A nanobody against a bacterial acyl carrier protein

A methionine stands out from a helix of the target, a bacterial acyl carrier protein associated with serine palmitoyltransferase, with hydrophobic side chains and acidic residues nearby. All structures and binding changes here come from computational modelling, not from measurement.

Target: MHEYQIILQALNEILQPFVTRGQAVNEDTDLVADLGLDSLKVMKILESVEDRFDISIPLNVLPDVRTVKDFALQIQKLNEDG

Starting nanobody: QVQLQESGGGLVQAGGSLRLSCAASGTFDAIFYAGWYRQAPGKERELVASIRGFHRINYADSVKGRFTISRDNAKNTVYLQMNSLKPEDTAVYYCAVEVLEVGGRIGIYAYWGQGTQVTVSS

Backbone model:
Amino acid sequence: MHEYQIILQALNEILQPFVTRGQAVNEDTDLVADLGLDSLKVMKILESVEDRFDISIPLNVLPDVRTVKDFALQIQKLNEDG
Amino acid sequence: QVQLQESGGGLVQAGGSLRLSCAASGTFDAIFYAGWYRQAPGKERELVASIRGFHRINYADSVKGRFTISRDNAKNTVYLQMNSLKPEDTAVYYCAVEVLEVGGRIGIYAYWGQGTQVTVSS
Repeated sequence: MHEYQIILQALNEILQPFVTRGQAVNEDTDLVADLGLDSLKVMKILESVEDRFDISIPLNVLPDVRTVKDFALQIQKLNEDG
Repeated sequence: QVQLQESGGGLVQAGGSLRLSCAASGTFDAIFYAGWYRQAPGKERELVASIRGFHRINYADSVKGRFTISRDNAKNTVYLQMNSLKPEDTAVYYCAVEVLEVGGRIGIYAYWGQGTQVTVSS
């Protein structure tokens, strides 16, 4: 869907400061295992996402977010509801 | 497990100030959400103030301009500065937090404090 691709691009931009130079990031990239995010980085990413999309992510769904795609789909769902 | 210790409550005269503290201890990586709630006798518990992440703060209309929520990440402590207190602020105040744990996945867990009494006399 067109909205998903816009969301994915914005999410990739938000993730870039936390990605090792030269590391590829795609939809299947695991946020923790592949990017090595710690809790402070996760908090900064969540804050940036909530600000960029003007949403509040229900934290009870975060355990189900493993990949970049998972995150983008949750953002899309929250935008549609909001 | 995480334990919350609230402190700073007590008896104060109208117009006075109190600072509540909620210190989190145990095994966790970070506090992402913290909220102060209060419950007066015969009333339902209500949200007073919350902080989400680093800068998303909300206040109940009844306390705006008088109460300030803040956090000290180094101490894993959340504060509620209560100024210009009124008798209607009398209640048991509860701290609630949601903590992040980042391992193989992003985990989140909610905890509540036991409450601290705030009594504002005329």

Numbering is sequential along each chain. Substitutions are always in the binder, and each mutant is built on the running best, initially the starting nanobody.

V102G removes a CDR3 valine that rests against target Val32, Asp38, Ser39 and Val42. Modelled in complex with the target, this mutant is seemingly a weaker binder. No reliable pose emerges; glycine probably leaves that surface uncovered and loosens the loop.

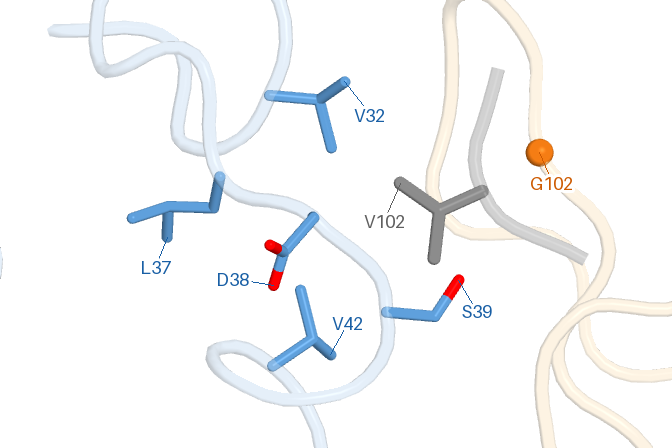
V102G near target Val32, Asp38, Ser39 and Val42, with the old side chain gray, the new one orange and target residues blue. Only one of the repeated predictions is pictured each time, with dashes for its possible hydrogen bonds; the text goes by what most predictions agree on, which may be fewer bonds.

F32Y adds a hydroxyl to a CDR1 ring touching target Met43, Leu46 and Leu59. The mutant should bind about as well as the running best. Tyrosine gives up Leu59 but hydrogen-bonds to target Glu50 and the Glu47 backbone, possibly an even trade. It is not kept.

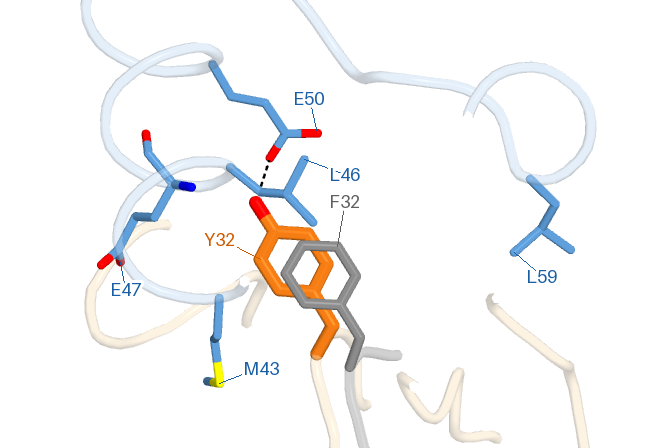
F32Y among target Met43, Leu46, Glu47, Glu50 and Leu59.

R52K and F54P come together in CDR2. Binder Arg52 forms a salt bridge with target Glu50 and a hydrogen bond to the Ile57 backbone; binder Phe54 lies against target Met43 and Glu47, its backbone bonding to the latter. Carrying both, the nanobody is probably a weaker binder. Its placement is uncertain. Lysine is shorter and proline lacks a backbone NH, so either could be responsible.

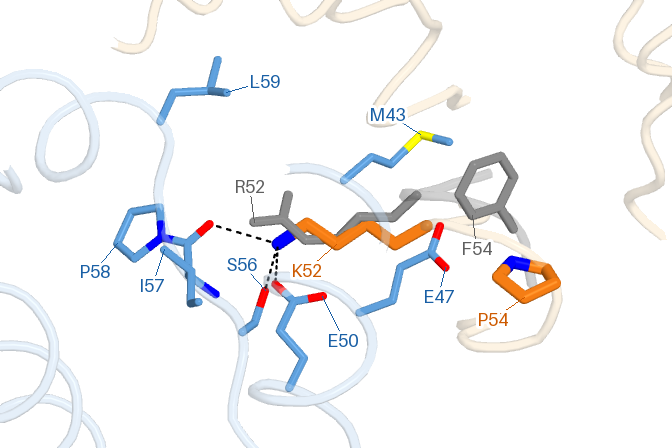
R52K and F54P near target Met43, Glu47, Glu50 and Ile57.

G107Y replaces a CDR3 glycine with no lasting target contact. Affinity will probably increase. The new ring lies against target Pro63, plausibly extending the buried surface, as aromatic rings pair well with proline. This becomes the running best.

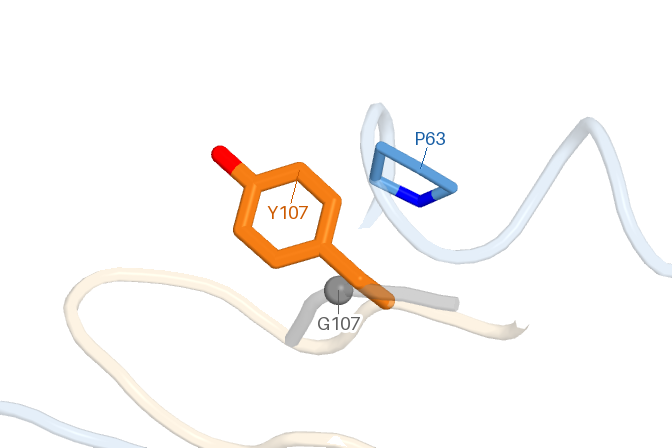
G107Y beside target Pro63.

D29T, R52K and H55Q alter binder residues touching target Ser39, Glu50 and Glu47, respectively. With these in place, the target is predicted to be engaged less well. Binder Lys52 keeps the salt bridge and Thr29 still meets target Ser39, but Gln55 has no steady partner, and CDR3 loses contact with target Leu59, Pro63 and Arg66. These losses may explain the decline, though no substitution is isolated.

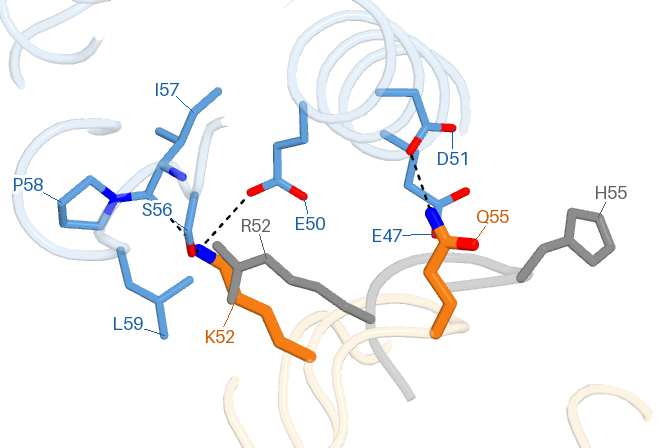
R52K and H55Q near target Glu47, Glu50, Ser56 and Ile57.

R52N removes the arginine paired with target Glu50, while R105V removes a CDR3 arginine that bonds to the target's Pro63 backbone and lies against its Arg66. The modelled mutant is seemingly a far weaker binder. It finds no dependable pose, perhaps because both replacements are short and uncharged.

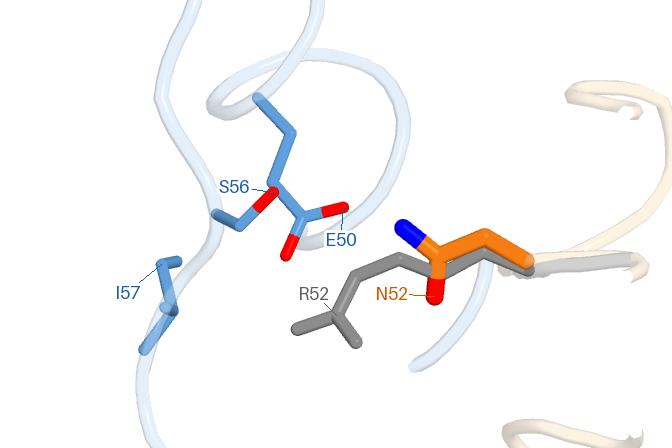
R52N overlaid on the earlier design's pose, near target Glu50, Ser56 and Ile57.

Y107P replaces the binder ring resting on target Pro63. This mutant should bind far less avidly than the running best. The complex cannot be modelled with confidence. Since glycine served here originally, proline's constraint on the backbone likely adds to the cost of losing the ring.

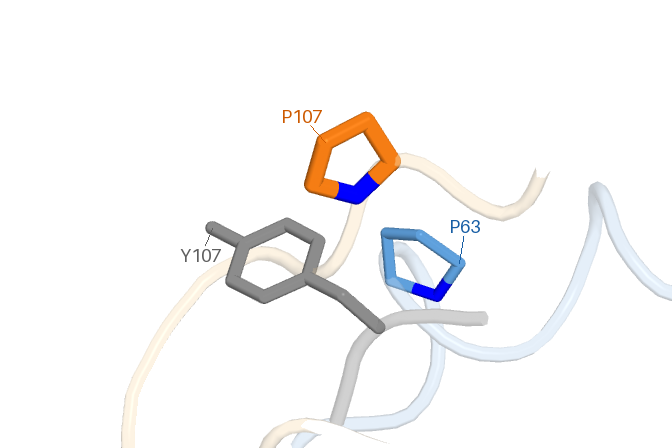
Y107P overlaid on the earlier design's pose, beside target Pro63.

F54I changes the CDR2 ring lying on target Met43, Lys44 and Glu47, and A110M enlarges a CDR3 residue without a steady contact. Carrying both, the nanobody is probably a weaker binder. Isoleucine retains only Glu47, methionine finds no partner, and binder Tyr107 leaves target Pro63. A broad ring may cover this helix better than a branched chain.

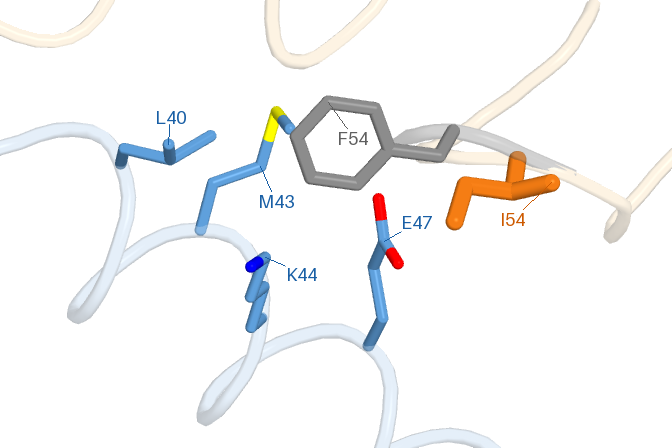
F54I near target Leu40, Met43, Lys44 and Glu47.

R105M neutralizes the binder arginine that bonds to the target's Pro63 backbone and sits near the like charge of its Arg66. Affinity will probably decrease. Methionine touches both residues but cannot make that hydrogen bond, and binder Tyr107 loses Pro63. The bond apparently outweighs any repulsion.

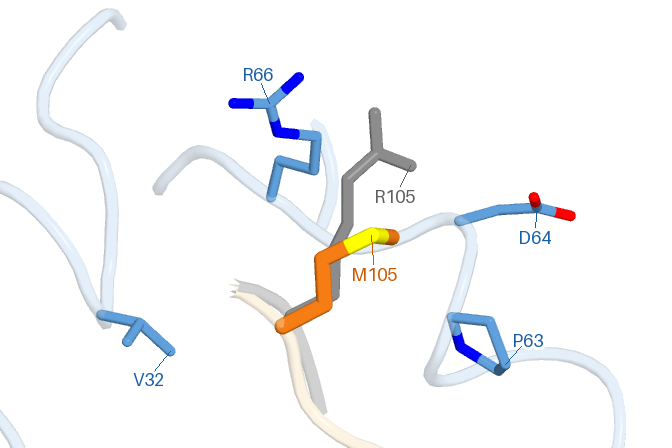
R105M near target Val32, Pro63, Asp64 and Arg66.

D29T, now alone, changes the CDR1 aspartate touching target Ser39. The target is expected to be engaged about as well as by the running best. Threonine makes no steady contact, but binder Ala30, Leu100 and Val102 pick up Ser39, perhaps compensating. The aspartate stays.

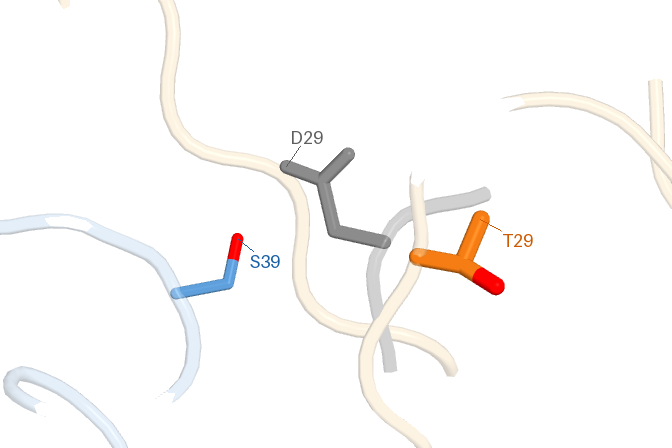
D29T beside target Ser39.

R56K changes a CDR2 arginine that bridges to target Glu50 and Asp51 and bonds to the Ile55 backbone. R105A and Y107E accompany it, changing both binder residues at target Pro63. The modelled mutant is seemingly a weaker binder. Lysine keeps the salt bridges, but alanine drops the Pro63 bond, glutamate only grazes that proline, and CDR2's backbone bonds to target Glu47 disappear. The cost may be spread over both loops.

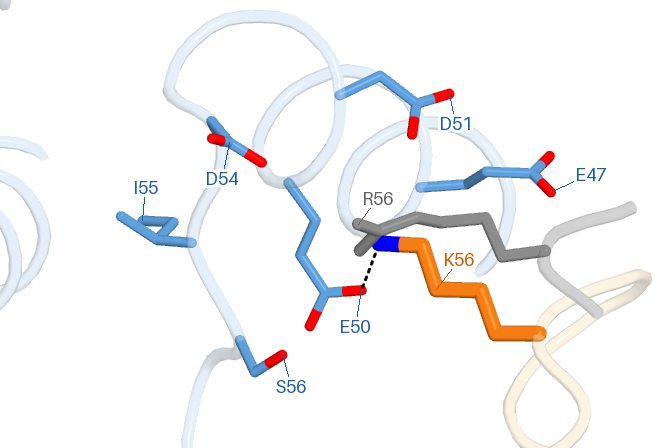
R56K near target Glu47, Glu50, Asp51 and Ile55.

F32R replaces the ring on target Met43 and Leu46, and R105Y the arginine at target Pro63 and Arg66. This mutant should bind less avidly. Binder Arg32 reaches target Glu50 and Ile57, while binder Arg52 loses its Ile57 bond and Arg56 its Glu50 bridge, suggesting competition for the same partners. Binder Tyr105 bonds to target Arg66, but both Pro63 contacts go.

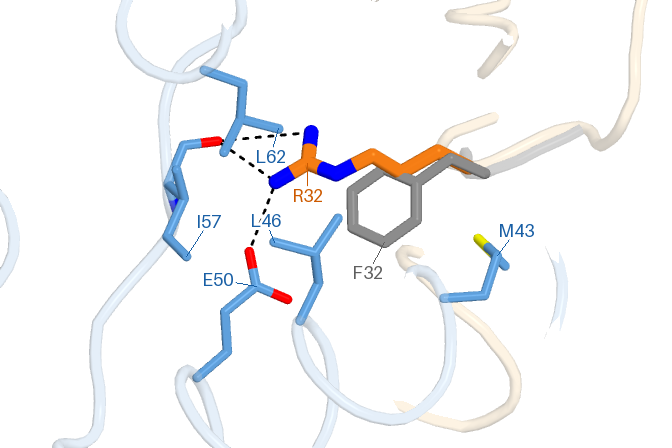
F32R near target Met43, Leu46, Glu50 and Ile57.

V102T puts a hydroxyl into the side chain covering target Val32, Asp38, Ser39 and Val42. Carrying it, the nanobody probably binds much as the running best does. Threonine keeps Val32 and gains a backbone bond to Ser39, which may offset the lost packing. Its valine-like shape could explain why it fares better than glycine. Valine stays.

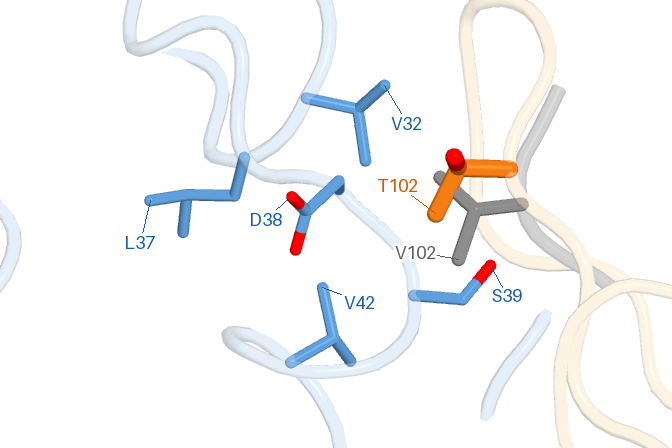
V102T among target Val32, Asp38, Ser39 and Val42.

D29M lengthens and neutralizes the binder residue touching target Ser39. Affinity will probably stay about level. Methionine bonds to Ser39 through its backbone, suggesting that this side chain matters little. Binder Tyr107 loses target Pro63 without an evident net cost. The substitution is not kept.

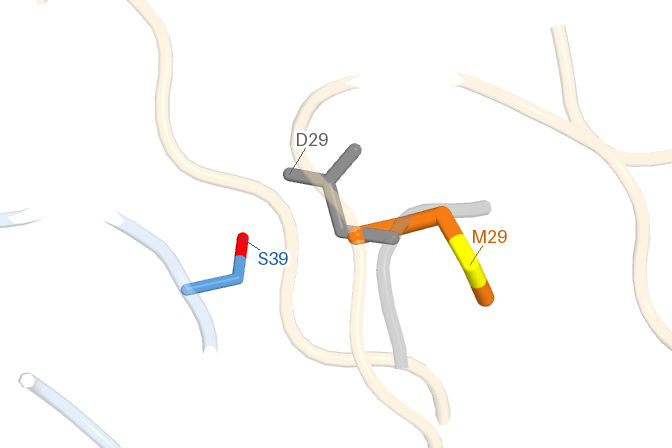
D29M beside target Ser39.

R52Y, I108F and Y109W install larger or new rings: binder Arg52 pairs with target Glu50, binder Ile108 touches target Leu59 and Leu62, and binder Tyr109 has no steady partner. The target is predicted to be engaged far worse. No trustworthy pose results, so the missing charge and possible crowding cannot be separated.

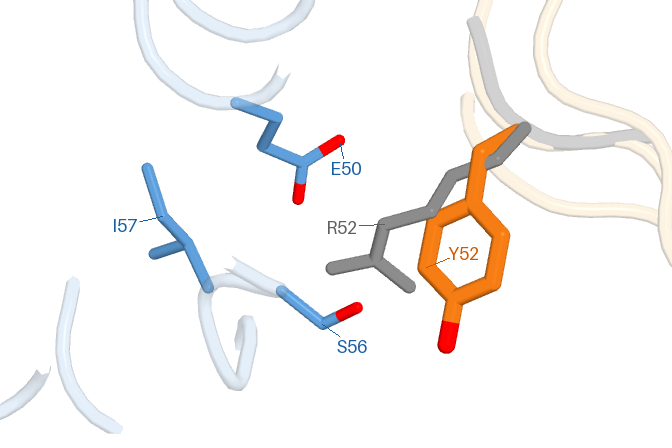
R52Y near target Glu50, Ser56 and Ile57.

F32Y returns with I108M, changing the ring on target Met43 and Leu46 and the isoleucine on target Leu59 and Leu62. The modelled mutant is seemingly a far stronger binder, and becomes the running best. Tyrosine again bonds to target Glu47 and Glu50, while methionine retains both leucines, perhaps fitting them more flexibly. F32Y was neutral before binder Tyr107 arrived, but I108M is untested alone, so the gain may need the combination.

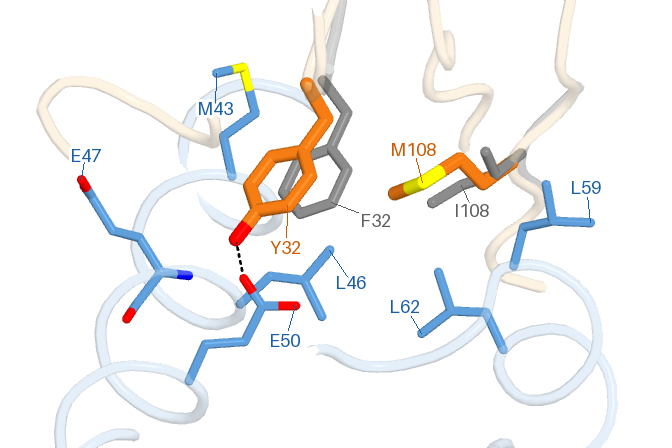
F32Y and I108M near target Met43, Leu46, Glu47, Glu50, Leu59 and Leu62.

A30I enlarges a CDR1 alanine on target Met43, R56L removes the arginine bridging to target Glu50 and Asp51, and G103T replaces a CDR3 glycine grazing target Val32. The mutant should bind more avidly, and all three carry forward. Isoleucine covers target Ser39 and Met43, leucine rests on target Glu47 and Asp51, and threonine has no steady partner. Added packing may outweigh the lost salt bridges, though no substitution can claim the gain alone.

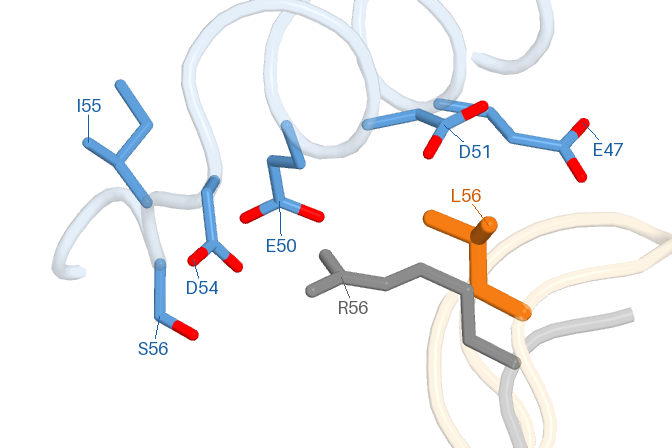
R56L near target Glu47, Glu50, Asp51 and Ile55.

I106V shortens a CDR3 side chain on target Val42 and Leu62, and A110L enlarges one that skims target Leu59. Carrying both, the nanobody is probably a weaker binder. Both positions keep the same partners, so the contacts do not explain the decline.

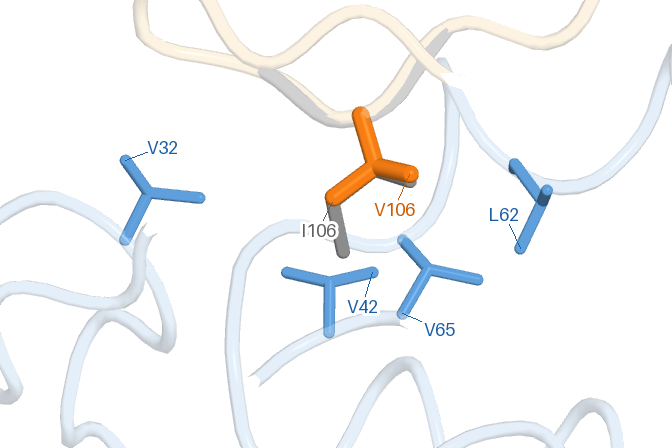
I106V among target Val32, Val42, Leu62 and Val65.

The overall best carries A30I, F32Y, R56L, G103T, G107Y and I108M. It has a confidently modelled interface and is predicted to bind far better than the starting nanobody.

Final nanobody: QVQLQESGGGLVQAGGSLRLSCAASGTFDIIYYAGWYRQAPGKERELVASIRGFHLINYADSVKGRFTISRDNAKNTVYLQMNSLKPEDTAVYYCAVEVLEVTGRIYMYAYWGQGTQVTVSS

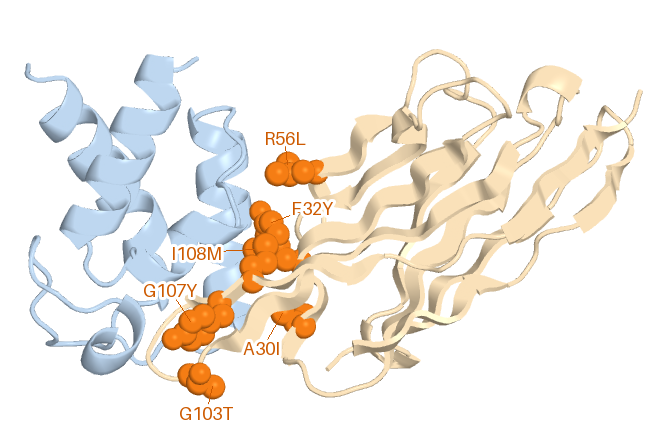
The final complex, with the target pale blue, the binder pale orange and side chains that differ from the start as orange spheres.

The predictions favor hydrophobic cover of the target's Met43 and its neighbours, with hydrogen bonds around the edge. Binder Ile30, Tyr32, Phe54 and Leu100 surround that methionine, and the tyrosine also bonds to target Glu47 and Glu50. Arginine at binder position 52 pairs with target Glu50, whereas position 56 can do without a charge. In CDR3, the favored choices are valine or threonine at 102, arginine at 105 and tyrosine at 107 for target Pro63, and isoleucine at 106 and methionine at 108 for the patch formed by target Val42, Leu59 and Leu62. Binder position 29 is permissive.

The predictions disfavor glycine at binder position 102, proline at 107 and methionine at 105. Replacing binder Arg52 or Phe54, adding arginine at 32, or enlarging Ala110 also accompanies weaker predicted binding, although each was tried only alongside other substitutions.